Side-chain swaps in a minibinder against a DUF86 domain-containing protein

The site on this bacterial DUF86 domain-containing protein poses a problem of mixed chemistry. Its largely helical surface sets aromatic side chains among acids, bases and amides, so a binder must cover nonpolar patches without stranding the polar groups beside them. The starting design was an 84-residue helical minibinder. All structures and binding effects described here were computed, and none was measured.

Target sequence: MKDLLCEYYKNLVQSIQWLEKSFQRCQGIAPDSEENIEKLETFAARFSRSVDILINKFLRSLDLAELESVERRLDSVIRAEKRGFVENYEELIELKNLRNELAHEYLEELFLQKIALVEEYSKKLFQIVQRIDWYMKNSNFCE

Starting binder sequence: MEKLRKFVKEQAKGAAFFLRNILKKKNATLEEVKEAIKEMLENAPESFEFNAIVFGIPEELFELAKELFIEEGSKETLELLKKQ

Predicted starting complex, target first:
Amino acid sequence: MKDLLCEYYKNLVQSIQWLEKSFQRCQGIAPDSEENIEKLETFAARFSRSVDILINKFLRSLDLAELESVERRLDSVIRAEKRGFVENYEELIELKNLRNELAHEYLEELFLQKIALVEEYSKKLFQIVQRIDWYMKNSNFCE
Amino acid sequence: MEKLRKFVKEQAKGAAFFLRNILKKKNATLEEVKEAIKEMLENAPESFEFNAIVFGIPEELFELAKELFIEEGSKETLELLKKQ
Repeated sequence: MKDLLCEYYKNLVQSIQWLEKSFQRCQGIAPDSEENIEKLETFAARFSRSVDILINKFLRSLDLAELESVERRLDSVIRAEKRGFVENYEELIELKNLRNELAHEYLEELFLQKIALVEEYSKKLFQIVQRIDWYMKNSNFCE
Repeated sequence: MEKLRKFVKEQAKGAAFFLRNILKKKNATLEEVKEAIKEMLENAPESFEFNAIVFGIPEELFELAKELFIEEGSKETLELLKKQ
């Protein structure tokens, strides 16, 4: 359990590093060229990957490593608030909802309308991972 | 400078929660808060710089941001710890 938790923690951190690169590359660009649209799509994809790793892998594996129940998916999100990763567990639900909207949006124009939310929610995700770093370093799960 | 102070204030919110709920140090002195913040910076240096970049803090100000987090952010953290 600790080995898998540490793997997911490292994967989360790595995904955030890639997301940060897209965040920087997409600052101030408009969807007015194929190149810019590709940058924005990569940004959204990296955001979605990081949210998936956080919610579906890291938080679940942390619950298992701490011998918590994983019976309900909402419980891991609520525990994230108790652990200090977010001020309100609904922030994690908002991240997941945006990720799901991006996965189901096939029309380029509607997809691009959501990019401002990707930027805003990426800022929240970066803060969440900083708090996770503090927690993980304090807990000694991964040395 | 205003952006830098705002960034430090946001960092202090996270530090206060961490000290209160994870480290169980609700009654920490200012010096204990400063030491905890120094350890947090040492343990997660990439996360701090990364969030500074996202907040729009220029790289040449990263060391100043760390100093302010320790010196001014600790005061904000202490005030937040005293609140219920």

Each mutant carried one swap in the binder and was compared with the incumbent, the best design up to that point.

1. V54→I scored below the incumbent. In the binder's third helix, valine had rested against target F23, K123 and F126, and isoleucine reached the same residues. Elsewhere the contacts shifted, and the hydrogen bond from binder Q11 to target Q130 was lost. The extra carbon may have nudged the binder out of register without finding a new partner.

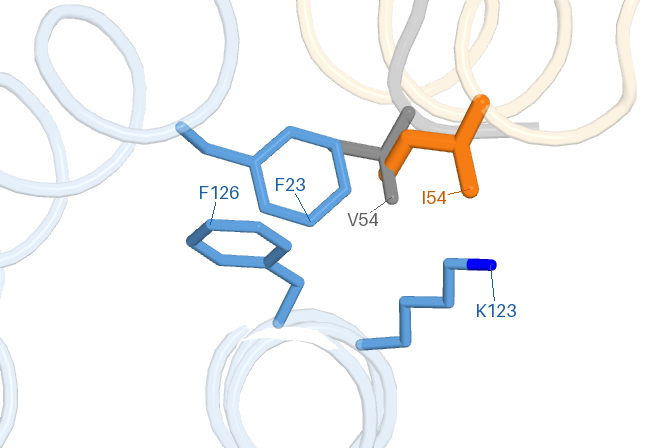
V54→I beside target F23, K123 and F126, with the old side chain in gray, the new one in orange and target residues in blue. Throughout, dashed lines are the polar contacts of just the one model drawn; the text follows the consensus of the predictions, so the two can differ.

2. E46→G scored far below the incumbent. This glutamate in the third helix had made no steady contact with the target, yet the mutant could not be placed with confidence. Lost contacts therefore did not explain the result. Glycine makes the backbone more flexible and may have destabilized the helix.

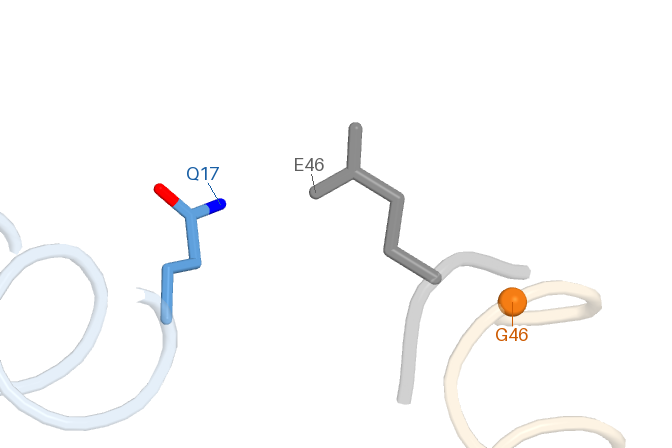
E46→G near target Q17.

3. N51→A probably scored below the incumbent, though the difference was uncertain. From the third helix, asparagine had hydrogen-bonded to the backbone of target F126 and Q127 and lain against F126. Alanine only grazed target Q130. A methyl group cannot replace an amide's hydrogen bonds, which would account for a loss.

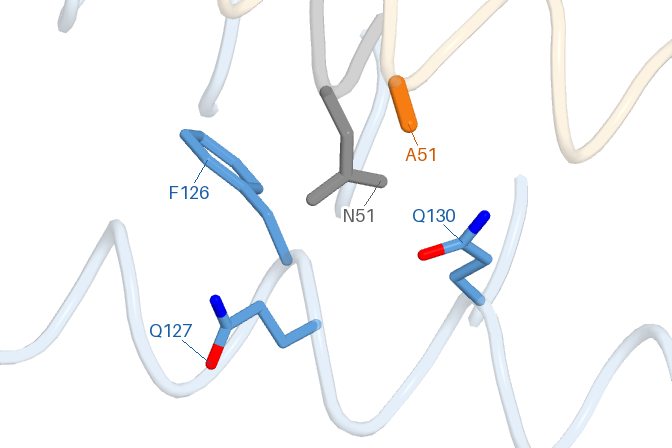
N51→A with target F126, Q127 and Q130.

4. With F18→E, the design scored far below the incumbent. The phenylalanine, in the first helix, had packed against target W134 and N138, whereas the mutant had no reliable binding mode. Glutamate offered little nonpolar surface to the tryptophan, and burying its charge there was probably costly.

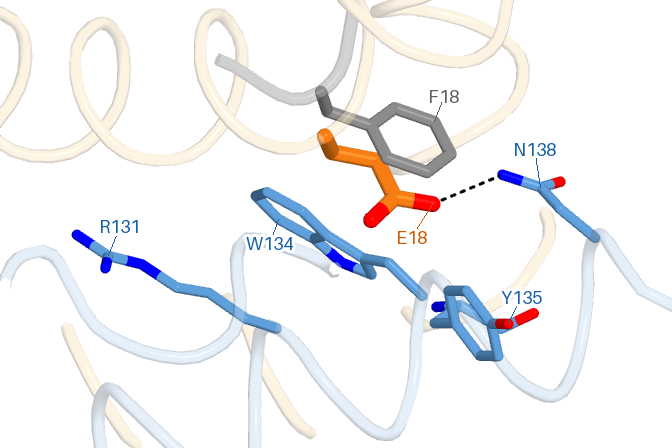
F18→E with target R131, W134, Y135 and N138.

5. F48→D also scored far below the incumbent. This ring in the third helix had only brushed target Q130, too little to explain why the modelled complex became uncertain. It may instead have supported the binder's own core, a role poorly suited to a small, charged side chain.

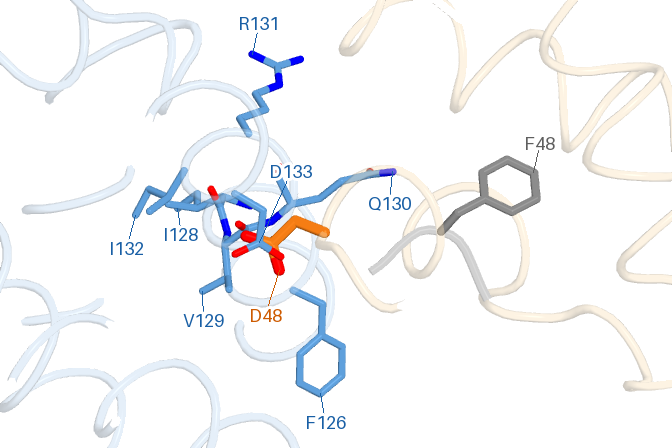
F48→D laid onto the earlier design's pose, with target residues including F126, Q130 and D133.

6. The V54→Y mutant scored far below the incumbent. Valine's fit against target F23, K123 and F126 gave way to a complex with no dependable arrangement. Together with the milder loss for isoleucine, this suggested a tight space in which the penalty grew with side-chain size.

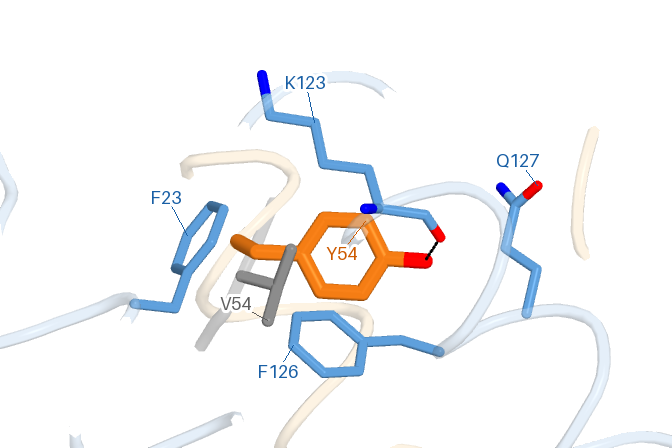
V54→Y with target F23, K123, F126 and Q127.

7. N43→D scored below the incumbent. In the second helix, asparagine had lain against target K137, with a backbone hydrogen bond between the two residues. Aspartate has almost the same shape and might have paired with the lysine, but no confident placement emerged. The added charge, or the loss of the amide's hydrogen-bond donor, seemed the likelier cause than size.

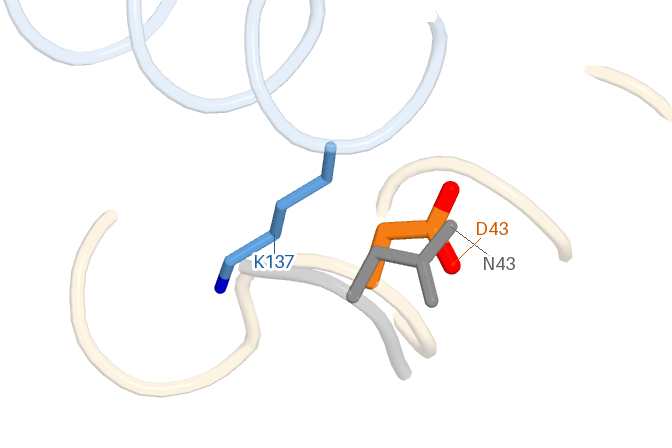
N43→D beside target K137.

8. N43→E scored far below the incumbent. The longer acid likewise left the binder without a trustworthy position, in place of asparagine's contact with target K137. Both acids thus fared worse than the neutral amide, suggesting that a neighboring lysine was not enough to make negative charge welcome.

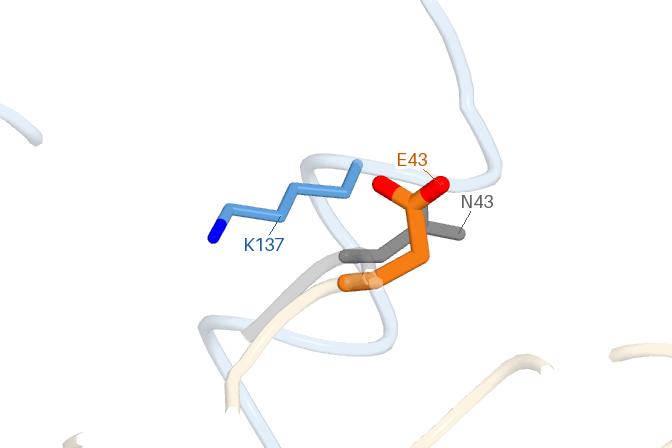
N43→E beside target K137.

9. F50→R scored above the incumbent and replaced it. Phenylalanine in the third helix had packed against target E20 and F126. Arginine kept both contacts, reached target I16 and formed a salt bridge with E20. Its aliphatic stem apparently did the ring's packing work while its charged tip complemented the acid. The gain came despite the loss of binder N51's hydrogen bond to the target F126 backbone.

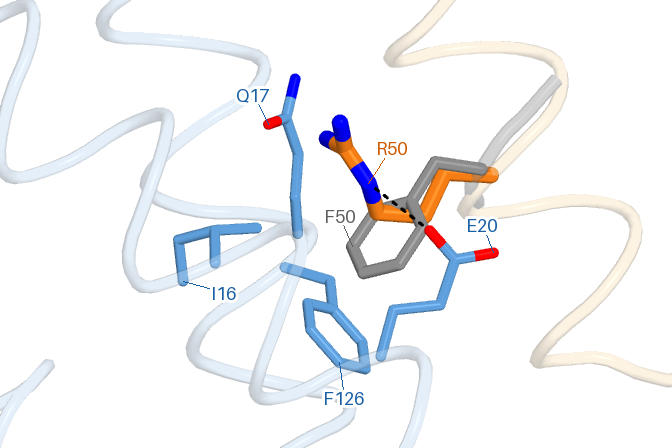
F50→R with target I16, Q17, E20 and F126.

10. F48→E, made in the design now carrying R50, scored far below the incumbent. As with aspartate, a ring that scarcely met target Q130 was removed and the binding mode became uncertain. The extra length of glutamate offered no rescue, consistent with a need for nonpolar bulk within the binder.

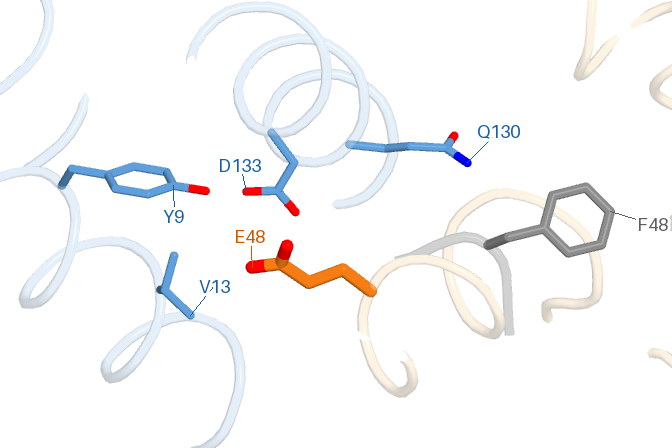
F48→E laid onto the earlier design's pose, with target Y9, V13, Q130 and D133.

11. F17→M scored above the incumbent and was carried forward with R50. In the incumbent, this first-helix ring had touched only target E87. Methionine lay along the target loop at G84, V86 and E87 and also reached target R131. A flexible, unbranched chain probably followed this uneven surface better than a rigid ring. Binder N51 also regained its bond to the target F126 backbone.

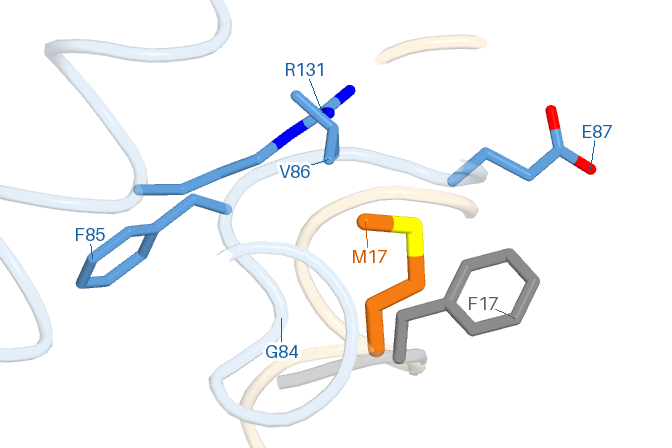
F17→M with target G84, F85, V86, E87 and R131.

12. F55→L scored level with the incumbent and was not kept. Phenylalanine in the third helix had leaned on target Q127, while leucine leaned on target K123. One packing contact was exchanged for another, suggesting that the position did not require a ring.

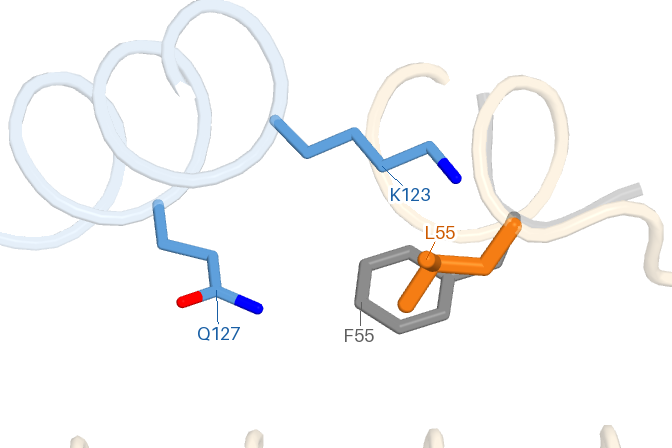
F55→L with target K123 and Q127.

13. Q11→E scored about the same as the incumbent, which stayed in place. Both side chains hydrogen-bonded from the first helix to target Q130, whose amide can donate to either. The salt bridge between binder R50 and target E20 disappeared without an evident penalty, a caution against crediting that bridge alone for arginine's advantage.

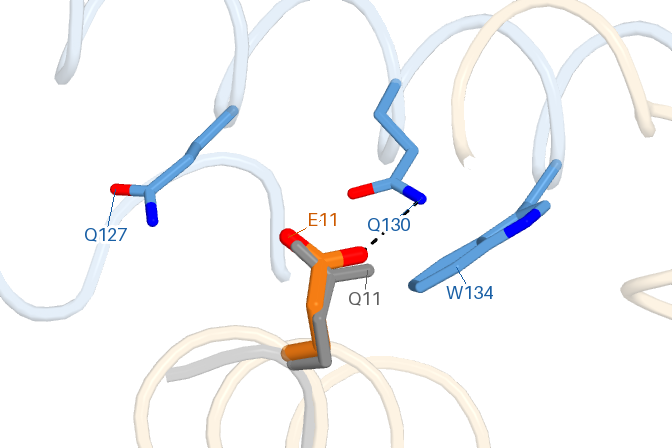
Q11→E with target Q127, Q130 and W134.

14. F69→Q scored far below the incumbent. The phenylalanine, in the fourth helix, had packed against target W134, and with glutamine the complex could no longer be modelled confidently. A polar amide was presumably a poor partner for the tryptophan, although disturbed packing within the binder could also have contributed.

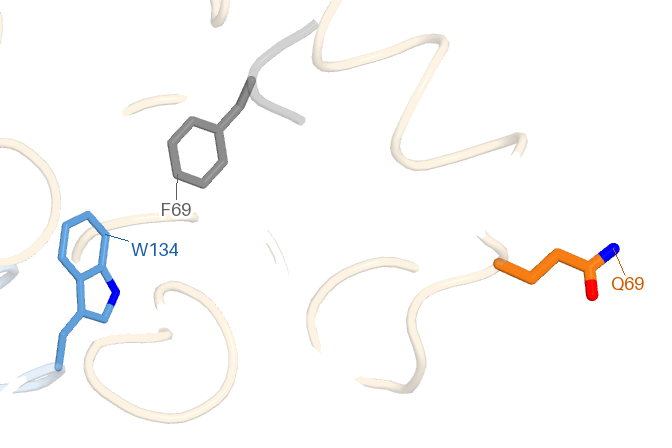
F69→Q laid onto the earlier design's pose, beside target W134.

15. K13→Y scored above the incumbent and took its place, retaining M17 and R50. Lysine in the first helix had formed a salt bridge with target E87. Tyrosine both hydrogen-bonded to that glutamate and packed against it, which may have been worth more than an exposed ion pair. Further contacts appeared as well: binder E10 bonded to target Q127, binder N51 bonded to that residue's backbone, and binder E46 met target Q17.

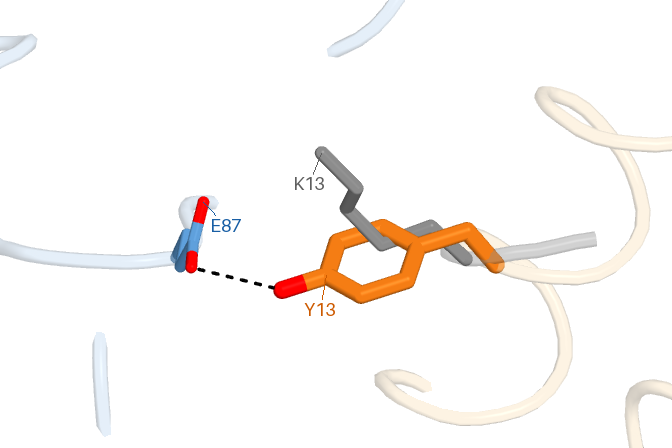
K13→Y beside target E87.

16. S47→N scored far below the incumbent. Like serine, asparagine in this third-helix position packed against target Q130 and hydrogen-bonded to target D133, so its own contacts did not explain the drop. Nearby, binder E46 lost its contacts with target Q17, and binder N51 lost its bond to the target F126 backbone while gaining one to Q130. The larger side chain may have displaced the helix.

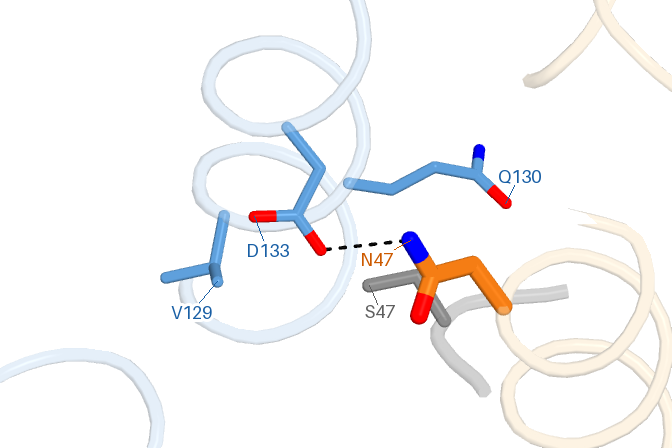
S47→N with target V129, Q130 and D133.

The best design overall combined F50→R, F17→M and K13→Y. It scored far above the starting design, and its interface was predicted with confidence.

Final binder sequence: MEKLRKFVKEQAYGAAMFLRNILKKKNATLEEVKEAIKEMLENAPESFERNAIVFGIPEELFELAKELFIEEGSKETLELLKKQ

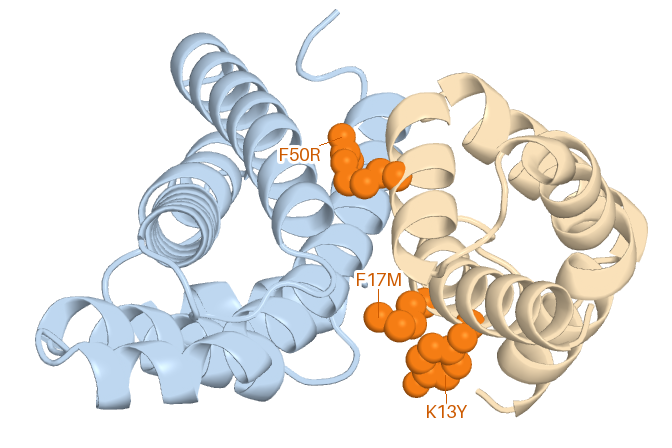
The whole final complex, with the target in pale blue, the binder in pale orange and the side chains that differ from the start as orange spheres.

The predictions favored an interface carried mainly by the binder's first and third helices. On the first, they favored flexible, nonpolar M17 along the target's G84–E87 loop, and Y13 for both packing and hydrogen bonding at target E87. Target W134 appeared to want nonpolar partners, with binder F18 and M40 against it in the final model. On the third helix, the preferred side chains were long, basic R50 across target I16, E20 and F126, small V54 against target F23, K123 and F126, and small, polar S47 at target Q130 and D133. The amide of binder N51, bonded to the target backbone, was probably worth keeping.

Binder position 11 tolerated glutamine or glutamate, and position 55 phenylalanine or leucine. The predictions disfavored larger residues at binder positions 47 and 54, acids at 18, 43 and 48, glycine at 46 and glutamine at 69. They also argued for retaining binder F48, which mattered greatly despite hardly meeting the target.